Designing a minibinder against spermatogenesis-associated protein 4

The surface we are covering belongs to spermatogenesis-associated protein 4, from Eumetazoa. It is a patch of helices and adjoining loops, with aromatic side chains among charged and polar ones. Across it lie two helices of a 66-residue binder.

Here is the target, which may be one domain of the protein: MLPREVLKWLQSLDLSLPIRNTRRDFSNGYLIAEIFSWYYPKEIQMHSFDNGTSIETKTGNWSIITRFFQRQEFVIPREEIEGTIHCKPAAAQLLVQRIYAILTNRK

And here is the starting binder: SKEAERRYLTPHLARLQKRLPELQALEKALEAAGPGASTDKELSDTRGFIEMYKAAIVYAKSRLAQ

Predicted complex (target, then binder):
């Protein structure tokens, strides 16, 4: 379960999809991309992403996201990204909390 | 493509424009509640989101005008 502070932050970003199951809903990368599009609108443009569940969709979305992470030199553990893609327990929760810290300068 | 961008940004801009006054009303309500540790943090966060929404609206309008 995401911390209350992180949930309030996500709600304020007016994301296009409800977060009903954190593990599943972040898996395809679409919501992750949408979060970053708020802070980096020139780097992450949402029309380049698909909100689908196929492996092709997930791979395409995450390729864009991970290249962006490299360009920004964000330090994000590979296991959090891979765990999110594969719907592993707690992986998306850890990833989203880390992103919250990065984007809001909170630890 | 330009069509895909417009298809995403048009409804997005409409939601931003609807939500911004709601955030501004929340700001005013928090100001009226007066100082307090949790109120001060919420006010600071709300003001930050107001600025983010304003910037997002400007950006979306700029892209849609192209």
């Amino acid at each position: 379960m995401l911390p209350r502070e992180v949930l309030k932050w996500l709600q304020s970003l007016d994301l296009s999809l409800p977060i009903r199951n954190t593990r599943r809903d972040f898996s395809n990368g679409y919501l992750i991309a949408e979060i970053f599009s708020w802070y980096y609108p020139k780097e992450i443009q949402m029309h380049s992403f698909d909100n689908g569940t196929s492996i092709e969709t997930k791979t395409g979305n995450w390729s864009i996201i991970t290249r962006f992470f490299q360009r920004q030199e964000f330090v994000i553990p590979r296991e959090e990204i891979e765990g999110t893609i594969h719907c592993k327990p707690a992986a998306a929760q850890l990833l989203v909390q880390r992103i919250y810290a990065i984007l809001t300068n909170r630890k | 493509s330009k069509e895909a961008e417009r298809r995403y940004l048009t409804p997005h801009l409409a939601r931003l424009q609807k939500r911004l006054p709601e955030l501004q009303a929340l700001e005013k309500a928090l100001e009226a509640a007066g100082p307090g540790a949790s109120t001060d943090k919420e006010l600071s966060d709300t003001r930050g989101f107001i600025e983010m929404y304003k910037a997002a609206i400007v950006y979306a309008k700029s892209r849609l005008a192209q």

Every structure and binding effect you will meet comes from computation, and none from measurement. We compare each mutant with the parent sequence, meaning the best design so far.

We begin with His12→Met in the binder's first helix, where the histidine only grazes the target's Trp38. With this swap, the binder is predicted to bind much less tightly. Methionine finds no steady partner, although the binder's Tyr8 gains a hydrogen bond to the target's Glu34. Perhaps this position prefers a polar side chain.

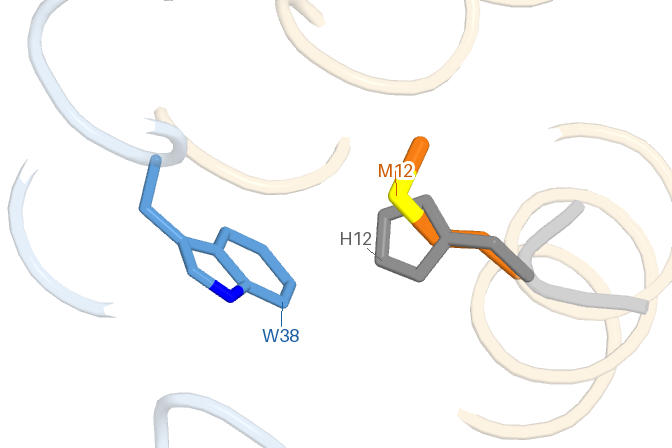
His12→Met beside the target's Trp38, with the old side chain gray, the new one orange and target residues blue. Here and below, any dashes link polar atoms that lie close in one sampled model; the text counts only contacts that most of the models share.

Now take Leu16→Phe + Lys41→Arg + Phe49→Tyr. Leu16 rests on the target's Trp38, Lys41 sits near the like-charged Arg106, and Phe49 lies against Trp9, Ser12 and Leu13. Introducing these swaps sharply lowers predicted affinity. No reliable binding arrangement emerges. Two hydrophobic contact residues grow, so crowding is plausible, but we cannot single out a swap.

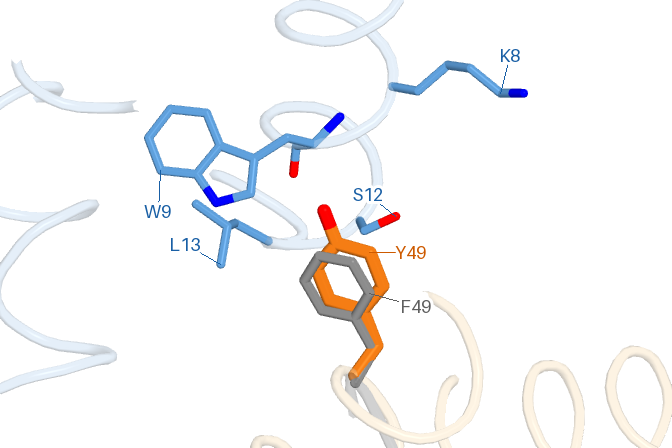
Phe49→Tyr, overlaid on the parent's pose, with the target's Lys8, Trp9, Ser12 and Leu13.

Ala4→Thr alters a small first-helix residue that leans on the target's His47. The mutant complex is predicted to bind less tightly than the parent. Threonine keeps that contact and Tyr8 bonds to the target's Glu34, but the binder's Phe49 leaves Leu13. A branched side chain, less comfortable in a helix than alanine, may shift the fit.

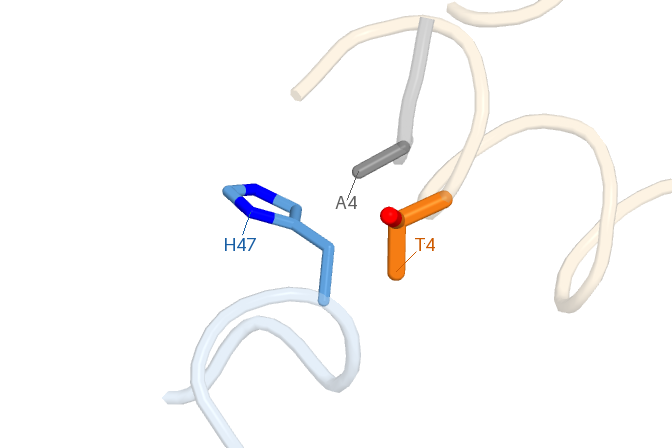
Ala4→Thr beside the target's His47.

In the second helix we try Tyr53→Arg. The tyrosine lies on the target's Trp38 and hydrogen-bonds to the backbone of Ser12. Following the swap, the modelled complex shows impaired binding. Arginine keeps both interactions and adds a salt bridge to Asp14, while the binder's His12 settles onto Trp38 and Phe49 loses Leu13. A flexible chain probably replaces a flat ring poorly.

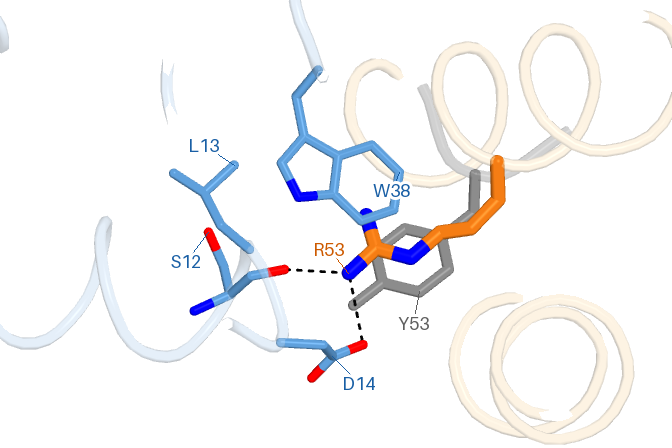
Tyr53→Arg with the target's Ser12, Leu13, Asp14 and Trp38.

Ala4→Tyr returns to the alanine against the target's His47. If the binder takes on this ring, its predicted engagement is severely impaired. Tyrosine still touches His47, and the binder's Tyr8 and His12 gain contacts with Glu34 and Trp38, respectively. Those gains do not explain the loss; the site may simply suit a small residue.

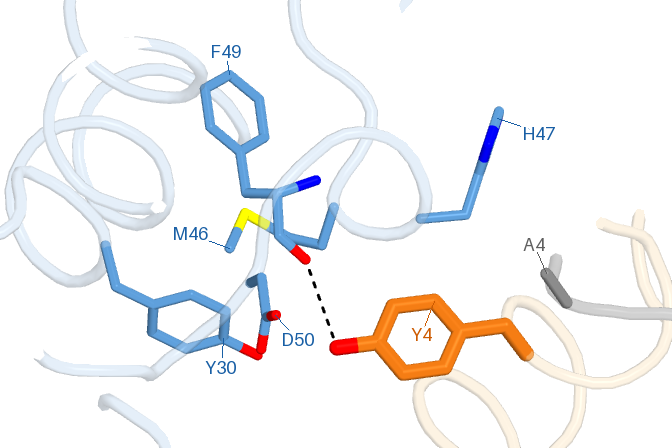
Ala4→Tyr among the target's Tyr30, Met46, His47, Phe49 and Asp50.

One turn along, Tyr8→Leu replaces the ring resting on the target's Met46. With leucine here, the binder is expected to bind far less tightly, and its placement becomes uncertain. Leucine is hydrophobic too, so the broad ring, or the hydroxyl that can reach Glu34, probably matters.

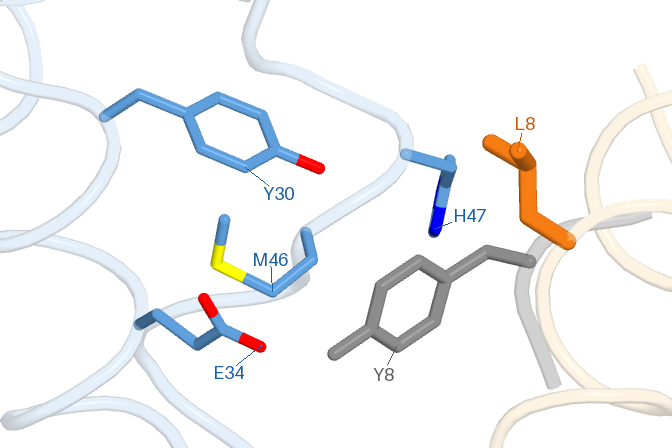
Tyr8→Leu, overlaid on the parent's pose, with the target's Tyr30, Glu34, Met46 and His47.

Consider Arg15→Glu + Glu42→Met + Asp45→Arg. The old residues form salt bridges with the target's Asp14, Lys8 and Arg106, in that order. Introducing the trio greatly decreases predicted affinity and leaves no dependable pose. Two charges are reversed and a third removed, so attraction likely gives way to repulsion, though we cannot apportion the damage.

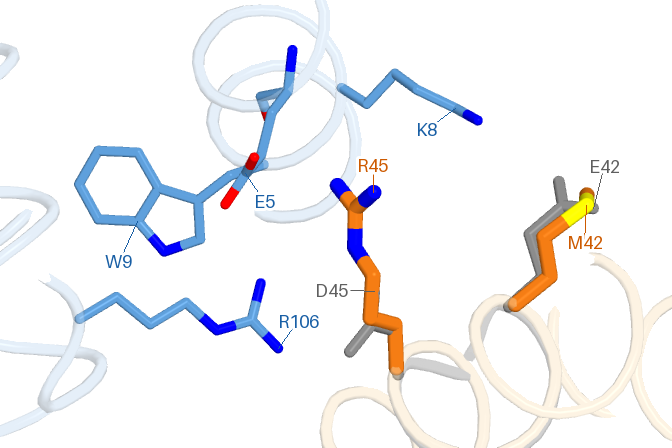
Glu42→Met and Asp45→Arg, overlaid on the parent's pose, with the target's Glu5, Lys8, Trp9 and Arg106.

Next is Leu16→Arg + Glu42→Ala + Tyr53→Arg. Leu16 and Tyr53 both contact the target's Trp38, while Glu42 pairs with Lys8. This complex is predicted to bind much more weakly than the parent, with no trustworthy geometry. Arginine at 53 was already unfavorable alone; a second charge beside Trp38 and a lost salt bridge may compound that.

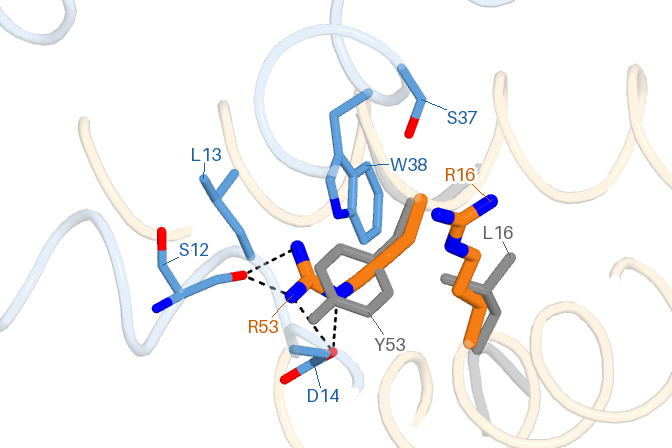
Leu16→Arg and Tyr53→Arg with the target's Ser12, Leu13, Asp14, Ser37 and Trp38.

Arg15→Pro + Leu16→Tyr + Tyr53→Asp changes the binder's partner for Asp14 and two of its contacts with Trp38. Following these swaps, predicted binding is badly impaired, and the binder cannot be placed with confidence. Proline tends to disrupt helices, tyrosine may crowd position 16, and aspartate brings negative charge near the target's Asp14. Any could contribute.

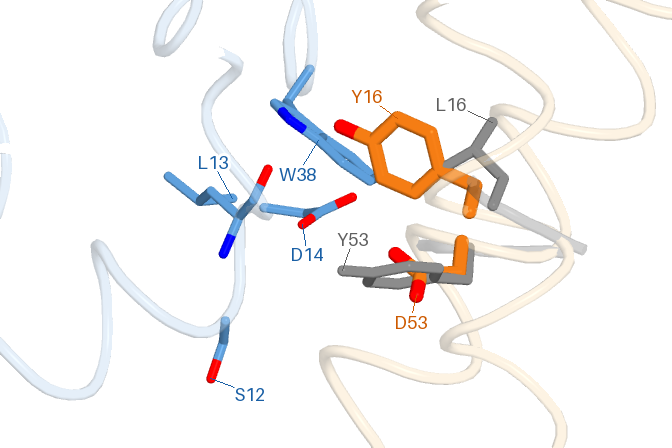
Leu16→Tyr and Tyr53→Asp, overlaid on the parent's pose, with the target's Ser12, Leu13, Asp14 and Trp38.

We turn to Gly36→Ser + Asp45→Glu + Tyr59→Phe. Gly36 sits in a loop without a steady target contact, Asp45 pairs with the target's Arg106, and Tyr59 rests on Pro41 and hydrogen-bonds to its backbone. If the binder takes on all three, its predicted engagement is enhanced, and this becomes the parent sequence. Ser36 still has no steady partner, Glu45 reaches Lys8, and Phe59 stays on Pro41 without the hydrogen bond. The binder's Tyr8 bonds to Glu34 and His12 meets Trp38, while Phe49 leaves Leu13. Glutamate's longer reach may help, but no swap can claim the credit alone.

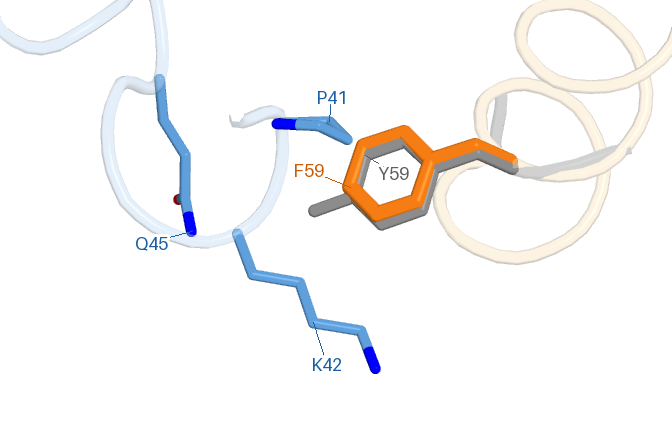
Tyr59→Phe with the target's Pro41, Lys42 and Gln45.

His12→Lys changes a histidine that now rests on the target's Trp38. With lysine, the binder is predicted to bind more tightly, so we carry this swap forward too. The contact with Trp38 remains. Lysine can lay its hydrocarbon stem along the ring, and its positive tip, which methionine lacks, may suit the nearby acids Asp14 and Glu34, although no salt bridge appears.

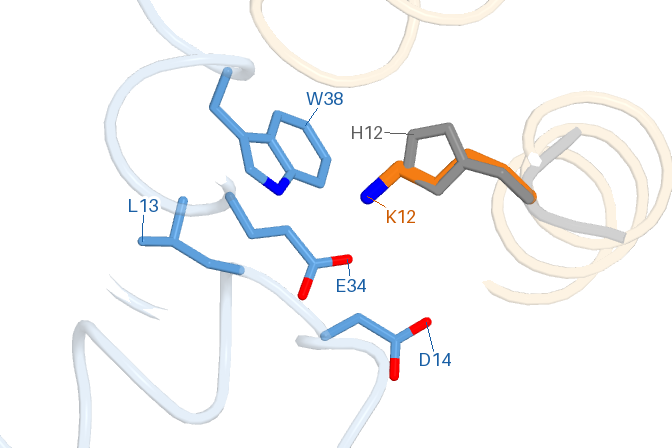
His12→Lys with the target's Leu13, Asp14, Glu34 and Trp38.

Tyr53→Val revisits the ring touching the target's Trp38 and Ser12 backbone. Introducing valine greatly reduces predicted affinity. It still touches Trp38 but cannot make the side-chain hydrogen bond. The binder's Arg19 abandons Asp14 for Ser12, and Ala56 loses Trp38. As with arginine, the tyrosine's shape seems hard to replace, and valine gives up its reach as well.

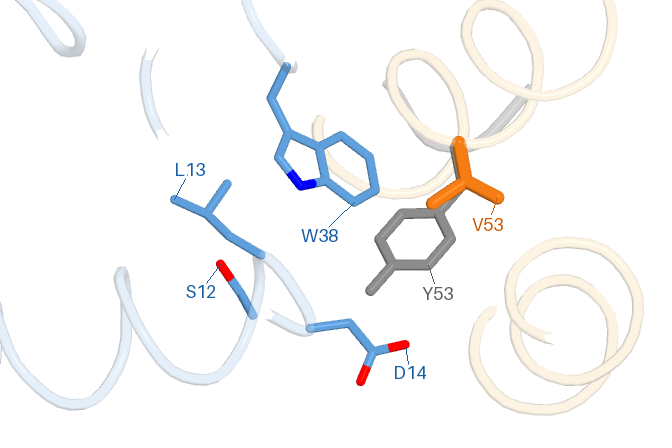
Tyr53→Val with the target's Ser12, Leu13, Asp14 and Trp38.

In Ser1→Thr + Lys12→Glu + Glu42→His, the serine and glutamate only brush the target's His47 and Lys8, while the lysine lies on Trp38. The resulting complex is predicted to bind far less tightly than the parent, and its arrangement is unreliable. Reversing the charge at 12, near two target acids, is a plausible cause, though it is not tested alone.

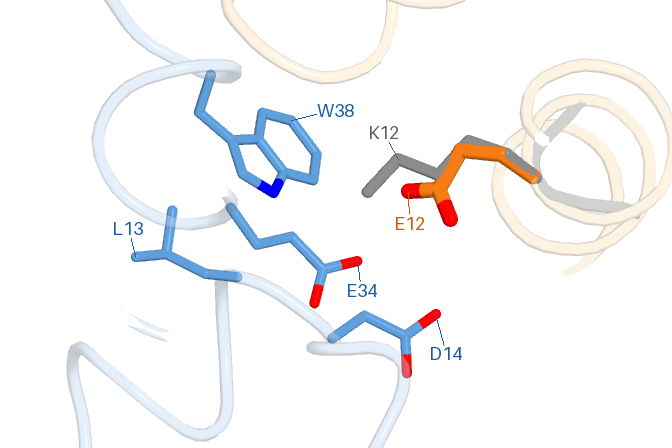
Lys12→Glu, overlaid on the parent's pose, with the target's Leu13, Asp14, Glu34 and Trp38.

Now comes Ala4→Ser, at an alanine that in this parent just skims the target's His47. Following the swap, modelled binding is essentially unchanged, and we keep alanine. Serine touches His47 just as lightly. Taken with threonine and tyrosine, this suggests that smallness is what counts here.

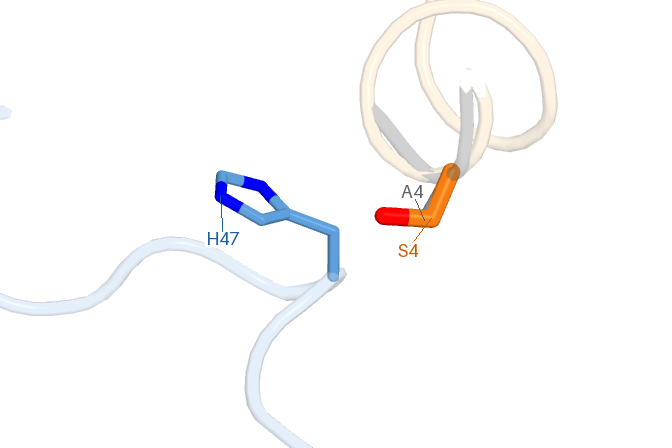
Ala4→Ser beside the target's His47.

Arg19→Asp changes a first-helix arginine that forms a salt bridge with the target's Asp14. If the binder takes on aspartate, its engagement is expected to be strongly impaired. Two negative charges now sit close together, and their repulsion, on top of the lost bridge, is the likely reason.

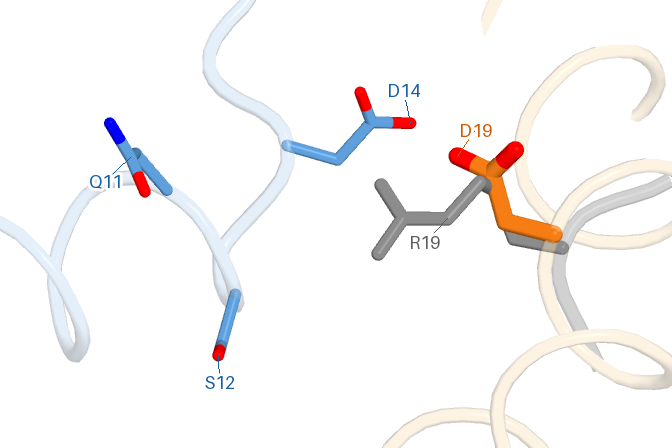
Arg19→Asp with the target's Gln11, Ser12 and Asp14.

Then we have Ala4→Ser + Arg15→His + Glu45→Trp. Ala4 skims the target's His47, Arg15 pairs with Asp14, and Glu45 in this parent bridges both Lys8 and Arg106. With these swaps, the binder is predicted to bind much less tightly. Ser4 and His15 only graze the old partners, and Trp45 lies against the target's Glu5, Lys8 and Tyr100. The binder's Tyr53 gains a hydrogen bond to Asp14, while Tyr8 loses its bond to Glu34. Serine alone was neutral, so the missing salt bridges are the likelier cause.

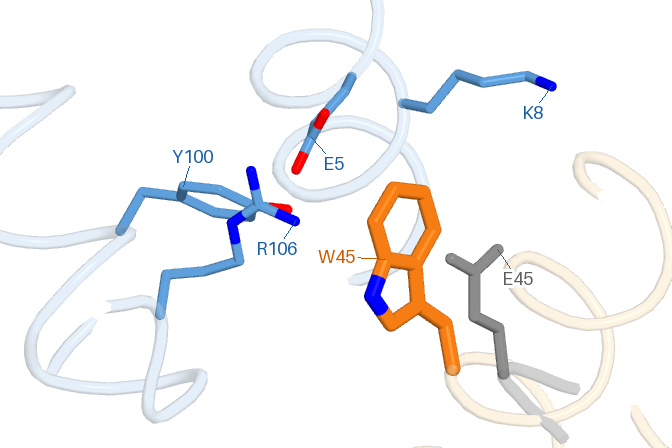
Glu45→Trp with the target's Glu5, Lys8, Tyr100 and Arg106.

Arg19→Lys is another swap at the arginine paired with the target's Asp14. Introducing lysine leaves predicted affinity about the same, and the parent keeps arginine. Lysine touches Asp14 without a salt bridge, so a positive charge nearby may matter more than the exact pairing.

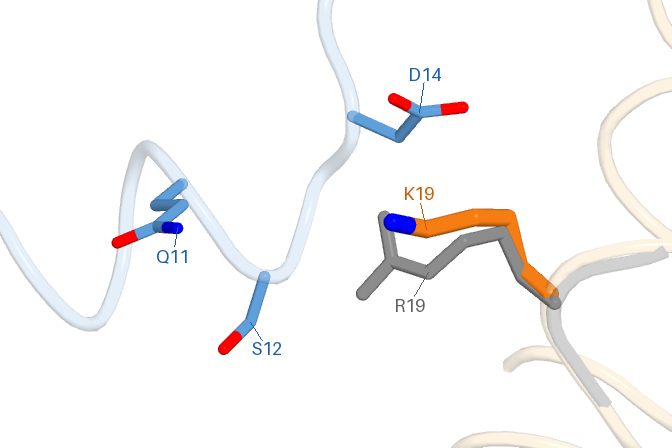
Arg19→Lys with the target's Gln11, Ser12 and Asp14.

The best design overall therefore carries His12→Lys + Gly36→Ser + Asp45→Glu + Tyr59→Phe. It is predicted to bind far better than the start, with a confidently modelled interface.

Here is its sequence: SKEAERRYLTPKLARLQKRLPELQALEKALEAAGPSASTDKELSETRGFIEMYKAAIVFAKSRLAQ

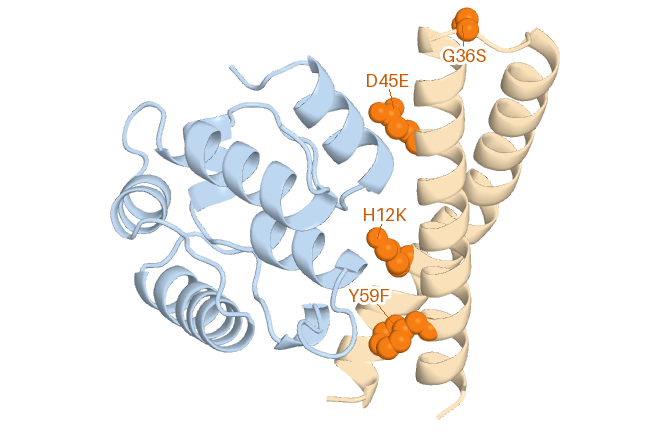
The whole final complex, with the target pale blue, the binder pale orange and the changed side chains as orange spheres.

So what does this target want? The predictions favor a binder that surrounds the target's Trp38, here with Lys12, Leu16, Met52, Tyr53 and Ala56. Tyrosine is preferred at binder position 53, where it also bonds to the Ser12 backbone, and at 8, where it meets Met46 and Glu34. At the edges, the binder's Phe49 rests on Ser12, Phe59 on Pro41 and Glu5 on His47, though none of these is tested alone.

The predictions also favor matching charges: lysine at binder position 12, positive residues at 15 and 19 facing the target's Asp14, and an acid at 45 facing Lys8 and Arg106. The evidence at 15 and 45 comes only from combined swaps. They favor keeping position 4 small, and avoiding an acid at 19, methionine at 12 and the loss of either tyrosine ring, even when the replacement brings a new contact.